Student: The target is the Escherichia T3SS effector protein NleG8.

Target sequence: MPVILNFSNGITLTPREVDAVRHVARHNNPETIIAGERHLRVHHIPGLDGFQVEAIPGSLLDRFGDRRRTHRELALALETQLNGGRTFLQAVSAYIAEARANPQVPERPEHPMYSRISSCSFTVNPDDLKCGELHLTCPITLCVPGKGIFVRNASDSDICSLYDPDALKEMVHHNASHPFSREPLTPRMIVHKNDCYFNEEKQQFCVKSSSGEDTYL

Starting minibinder: SDAEADAQLDRDLQLVADFLARSLPGNSKRDTASIMRNTLLQLAAGRPKMMKRAREIVMDWLRQ

Computed backbone of the complex, before any changes:
Amino acid sequence: MPVILNFSNGITLTPREVDAVRHVARHNNPETIIAGERHLRVHHIPGLDGFQVEAIPGSLLDRFGDRRRTHRELALALETQLNGGRTFLQAVSAYIAEARANPQVPERPEHPMYSRISSCSFTVNPDDLKCGELHLTCPITLCVPGKGIFVRNASDSDICSLYDPDALKEMVHHNASHPFSREPLTPRMIVHKNDCYFNEEKQQFCVKSSSGEDTYL
Amino acid sequence: SDAEADAQLDRDLQLVADFLARSLPGNSKRDTASIMRNTLLQLAAGRPKMMKRAREIVMDWLRQ
């Protein structure tokens, strides 16, 4: 449900209204705010706990001239209030300045493996995997994990095993070799749940053909 | 110099684009692109060559 704010001739929100808009935008990111006839889309950027406000034109007239300018000025006024008196661009500029001053081993430009692990991890439901519990045991922890991720046994293998994503992240952090193949761990070795199936004849998880061919046996 | 300023702005545009892409994983690709475009164009405002570069960065990200 959109938040509707009543303004007289500009955007000056009470502190309570500012907090309400911040709360809604944090939880329903993005959120549309209606101020009179003007639609404003509020985006929350969690990494800065910052807000960017986009003017959404309601008609072709809103795209040109003084109507466009006034709409954009309204968006900037709301944005400034949401960010505690500075624009979102000022927050971004501060981020750039900090990044230049402190060129550390950045947590943000992460090892490609961490991003791949996070995007391919899933909650393990034994009923969905159609295999015995022995095949659900992580080779690193020797336990059945609550969250899982499929990793190829070697870079050229279509056979994969279920791993605990946190344990896999620790191996990547320490530059450990793949437990089976002894190869460096690479993002290609990580396979999405939907690209794997349990092969009952082989008693192993297998990667589905990239050509769309099913390999059910 | 102008060439050095352009090179630095190019690096800043890339830095911000990468940050926004990582900071908005729950957003649709369209919404992320909208935020990215708006932010990069404001950073490049007043420099048409760099505004063109900003648009290219967004389009390249969208094609990933």

Every structure and outcome here is a prediction, with no experimental measurement behind it.

Does P25A raise predicted binding?

Tutor: It does. The binder's Pro25 sits in a loop and has no lasting contact with the target, while Ala25 just grazes target Pro112. Nearby, binder Ser23 gains a hydrogen bond to the backbone of target Gly47. Removing the rigid proline may let the loop settle so that this bond can form. This design becomes the reference.

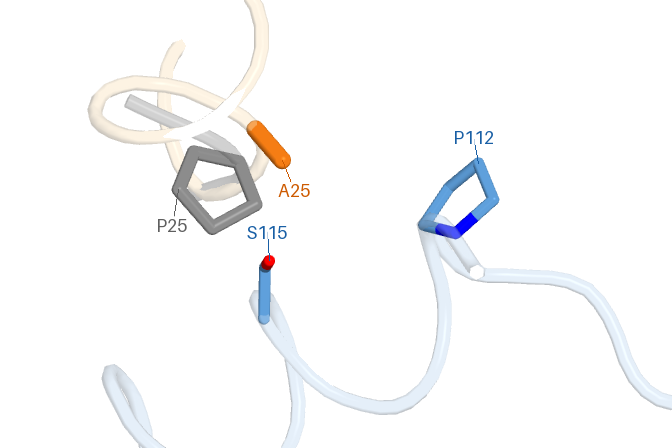
P25A near target Pro112 and Ser115, with the old side chain gray, the new one orange and the target's residues blue. Throughout, dashed lines are the polar contacts of just the one model drawn; only those that persist from model to model count as bonds in the text.

Student: Up, down or flat: how does R30F affect binding?

Tutor: Roughly flat, in the prediction. Arg30, in the binder's second helix, lies near the like charge of target Arg41. Phenylalanine removes that pairing but finds no stable contact of its own, and the binder shifts on the target. Easing the repulsion this way seems to gain little, so the reference keeps Arg30.

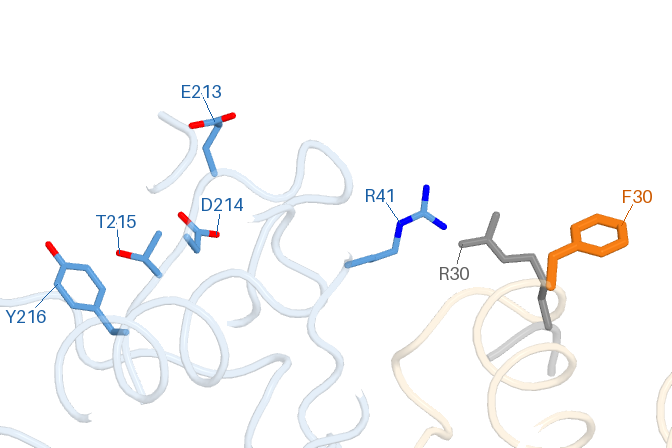
R30F with target Arg41 and the stretch from Glu213 to Tyr216.

Student: Does F19D reduce how well the binder holds on?

Tutor: Yes, the predicted hold is greatly reduced. Phe19, in the binder's first helix, rests against target Ile45, Gly47, Leu48 and Tyr95. With aspartate there, the binder cannot be placed reliably. A short, charged side chain probably can neither cover this hydrophobic patch nor tolerate burial in it. Phe19 stays.

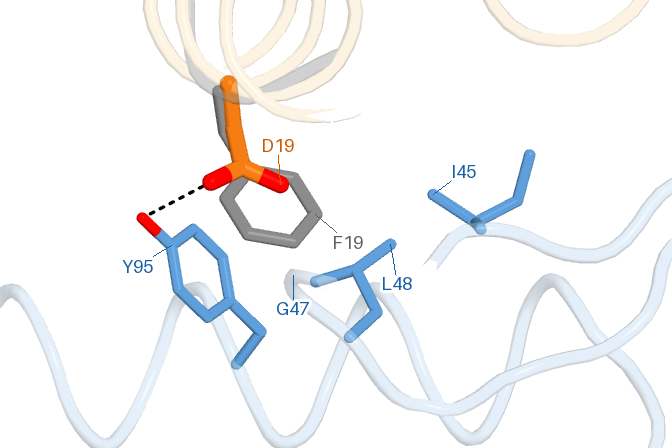
F19D with target Ile45, Gly47, Leu48 and Tyr95.

Student: Tell me whether Q42G raises binding.

Tutor: It is predicted to. Gln42, in the binder's second helix, lies against target Leu89, whereas Gly42 hardly reaches it. The contacts don't explain the gain, and glycine usually makes a helix less stable. The reference now carries P25A+Q42G.

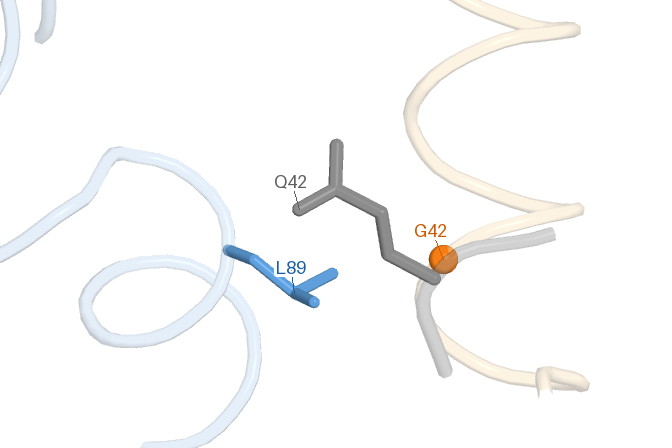
Q42G beside target Leu89.

Student: Is binding up, down or flat with D12E?

Tutor: Down, as computed. Asp12, in the binder's first helix, touches target Ile96 and forms a salt bridge with target Arg100. Glu12 keeps both interactions, so the contacts alone give no reason. Its longer, more flexible side chain may cost more to hold in place. The reference keeps Asp12.

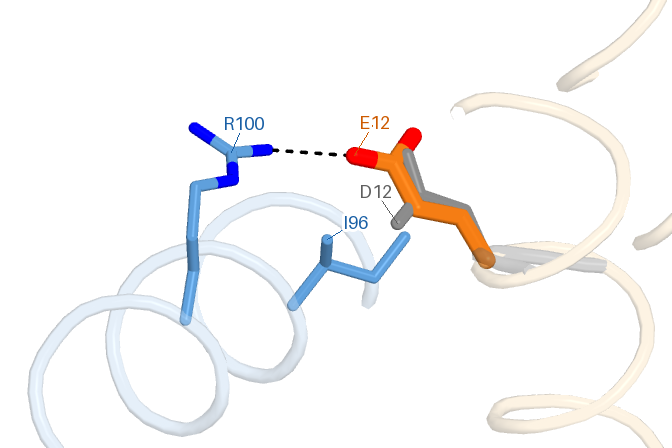
D12E with target Ile96 and Arg100.

Student: Does S23F loosen the binder's hold?

Tutor: Yes, the modelled hold is far weaker. Ser23, in the binder's first helix, hydrogen-bonds to the backbone of target Gly47. Phe23 leans on that glycine instead, and the binder moves. The likely trouble is a bulky ring with no hydroxyl where a small polar group meets the target's backbone. Ser23 stays.

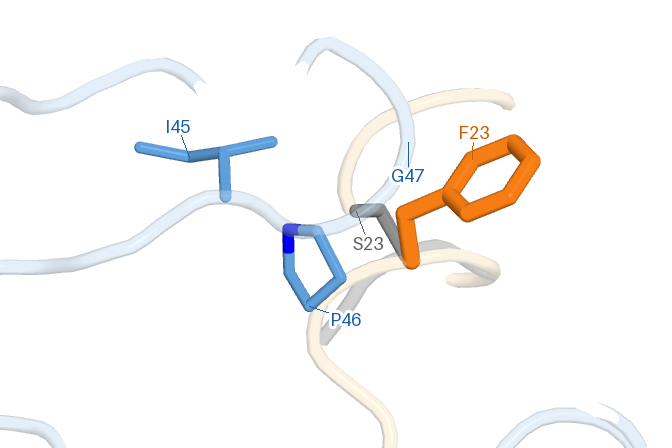
S23F with target Ile45, Pro46 and Gly47.

Student: Does I35F improve binding?

Tutor: It doesn't; predicted binding falls sharply. Ile35, in the binder's second helix, contacts target His43. Phe35 also reaches target Ile45, Gln52 and Phe88, but the binder is displaced. Its Ser23 loses the bond to target Gly47, and its Thr39 loses both a hydrogen bond to target Gln52 and contact with target Val92. The ring appears to make room for itself at their expense, and it is not kept.

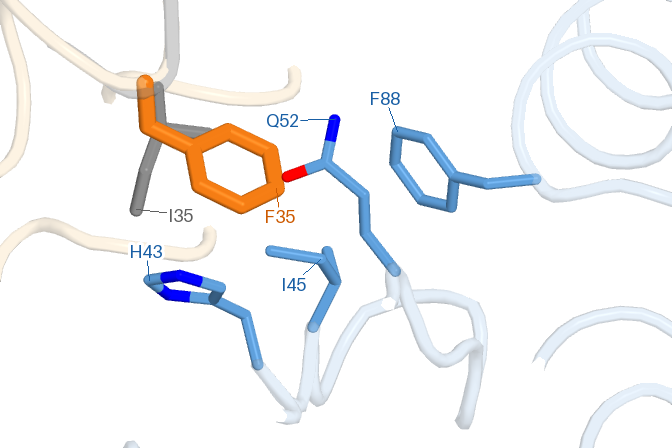
I35F with target His43, Ile45, Gln52 and Phe88.

Student: Which way does L20F move binding: up, down or neither?

Tutor: Down, according to the prediction. In the reference, Leu20 of the binder's first helix only brushes target Ile45 and Phe88. Phe20 presses against both, and binder Thr39 also gains contact with target Phe88. Closer contact need not mean a better fit, and the ring may crowd this spot. The reference is unchanged.

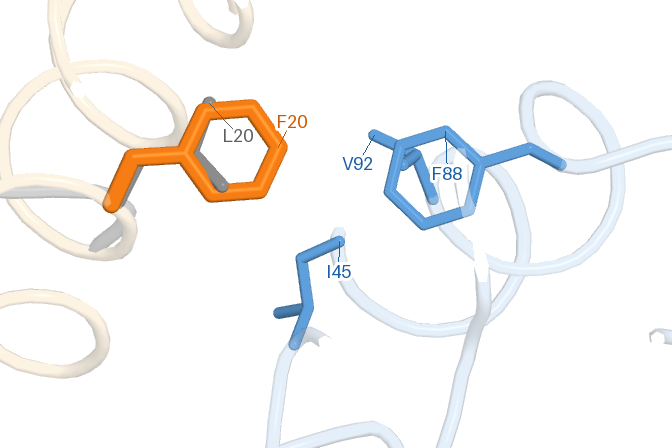
L20F with target Ile45, Phe88 and Val92.

Student: Does L43D weaken the hold on the target?

Tutor: Yes, the expected hold is much weaker. Leu43, in the binder's second helix, nestles against target Leu89 and Ile96. The aspartate design has no trustworthy bound arrangement. Presumably those nonpolar side chains offer a carboxylate nothing to replace the water it would have to shed. Leu43 stays.

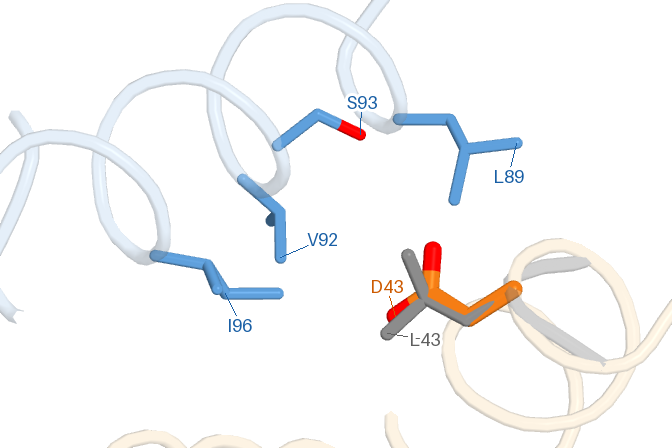
L43D with target Leu89, Val92, Ser93 and Ile96.

Student: Say whether L20W raises binding.

Tutor: It doesn't; it lowers computed binding a great deal. Where binder Leu20 lightly touches target Ile45 and Phe88, Trp20 lies against both, as well as target Leu48 and Val92. Binder Thr39 gains contact with target Phe88, but binder Ser23 loses its bond to target Gly47. Together with L20F, this suggests limited room, since the larger ring does more harm. The reference keeps Leu20.

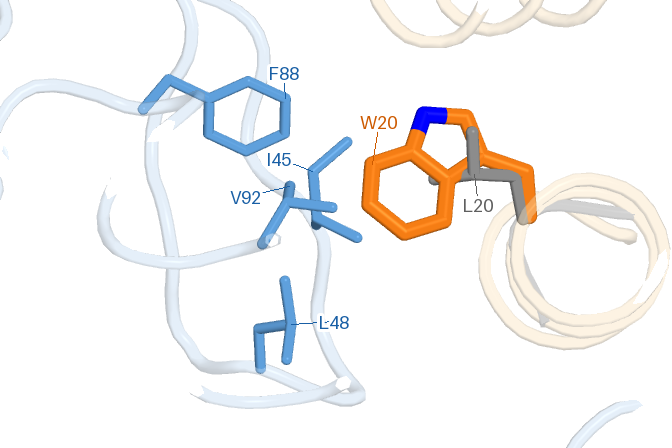
L20W with target Ile45, Leu48, Phe88 and Val92.

Student: Up, down or flat for N27S+I35V?

Tutor: Predicted binding goes up. In the binder's loop, Ser27 grazes target Asn29 just as Asn27 does. In its second helix, Val35 keeps the contact with target His43 and adds one with target Ile45. The smaller branched side chain may seat more snugly, which would fit the poor result with phenylalanine, but neither substitution appears alone, so neither can take the credit. Both join P25A+Q42G in the reference.

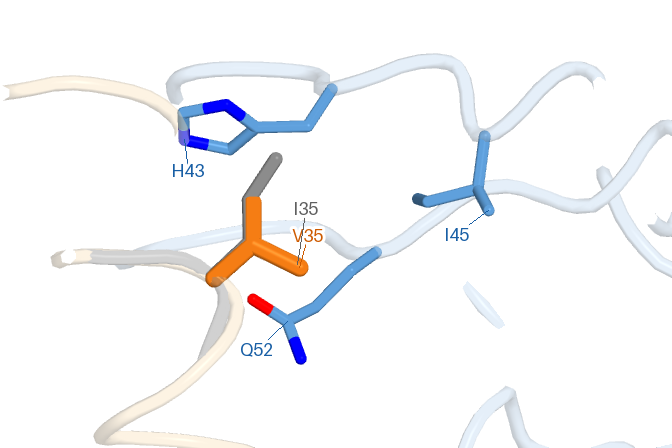
I35V with target His43, Ile45 and Gln52.

Student: Does D12W reduce the binder's grip?

Tutor: Yes, the modelled grip is far weaker. Binder Trp12 keeps contact with target Ile96 and adds target Ser93 and Ala97, but the salt bridge to target Arg100 is gone and the binder repositions. Its Leu15 moves from target Tyr95 to Arg100, and its Phe19 picks up target Val92 and Ile96. Meanwhile, binder Gln8 leaves target Arg100 and binder Val16 leaves target Val92. Since glutamate also does worse, both the charge and the short reach of Asp12 seem to matter. It stays.

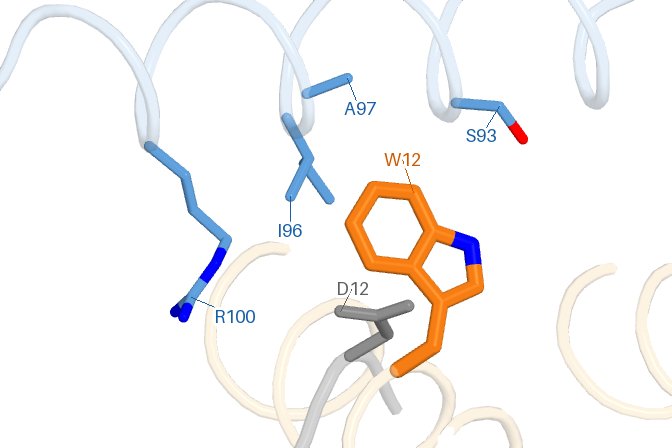
D12W with target Ser93, Ile96, Ala97 and Arg100.

Student: Does K29R+Q64A strengthen binding?

Tutor: It doesn't; predicted binding is about flat. At position 29, in the binder's second helix, neither lysine nor arginine engages the target consistently. Gln64, at the binder's tail, rests on target Pro187, and Ala64 gives that up. The binder also shifts. The tail contact looks dispensable, though the two substitutions could offset each other. Neither is carried forward.

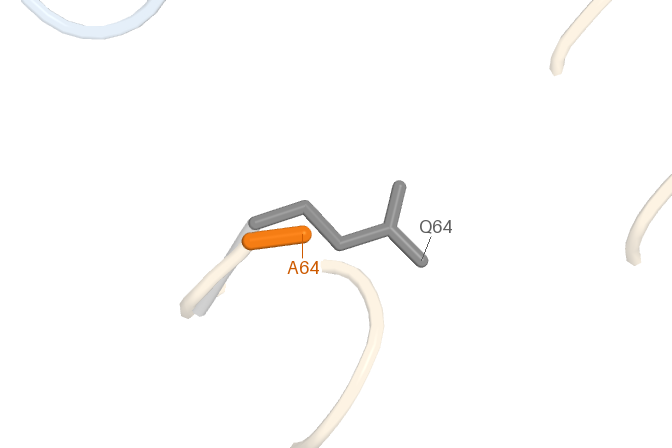
Q64A, with no target residue near enough to be drawn.

Student: Does V16M+T39Y send binding up or down, or leave it flat?

Tutor: Far down, by the prediction. Val16, in the binder's first helix, sits against target Val92 and Ile96. Thr39, in its second, meets the same Val92 and hydrogen-bonds to target Gln52. With both enlarged, no dependable placement of the binder emerges. Crowding around target Val92 or loss of the hydrogen bond could be responsible, but the blame cannot be pinned on either substitution. The reference keeps Val16 and Thr39.

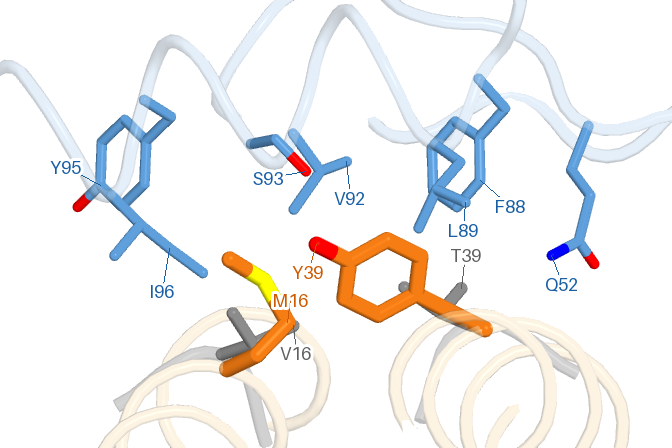
V16M+T39Y with target residues including Gln52, Phe88, Val92 and Ile96.

Student: Does L62K lessen the hold on the target?

Tutor: No, the computed hold is essentially unaffected. Leu62, in the binder's third helix, only skims target Leu217. Lys62 has no persistent contact, and the binder sits somewhat differently. This position seems peripheral enough to accept a charge, and the reference remains as it is.

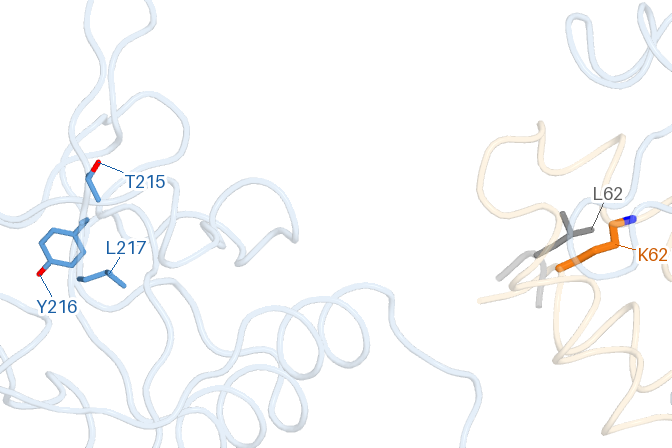
L62K with target Thr215, Tyr216 and Leu217.

Student: Which design is best overall?

Tutor: The one carrying P25A+N27S+I35V+Q42G. It is predicted to bind far better than the start, and its interface is modelled with confidence.

Final sequence: SDAEADAQLDRDLQLVADFLARSLAGSSKRDTASVMRNTLLGLAAGRPKMMKRAREIVMDWLRQ

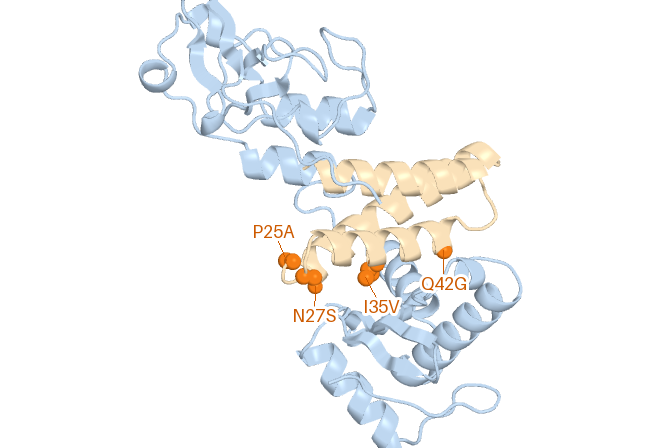
The whole final complex, with the target pale blue, the binder pale orange and the side chains that differ from the start as orange spheres.

Student: What does this target want from a binder?

Tutor: The predictions favor a closely fitted hydrophobic face across two helices. On the binder's first helix, aromatic Phe19 covers the target patch around Ile45, Leu48 and Tyr95, supported by the binder's aliphatic Leu15, Val16, Leu20 and Leu24. On its second, Leu43 meets target Leu89 and Ile96, and a compact branched residue such as Val35 meets target His43 and Ile45.

Around that face, they favor short polar side chains: binder Asp12 for target Arg100, and binder Ser23 for the backbone of target Gly47. The best design also keeps hydrogen bonds from binder Thr39 to target Gln52 and from binder Ser34 to target Glu54, though neither is tested on its own. Alanine is preferred to proline at binder position 25, and glycine to glutamine at 42, the latter for unclear reasons. The changes at binder positions 29, 30, 62 and 64 make little difference.

The predictions argue against aspartate at binder positions 19 and 43, a longer acid at 12, aromatic rings at 12, 20, 23 and 35, and enlarging 16 and 39 together. They favor side chains that fit the available space and preserve the polar bonds over ones that simply touch more of the target.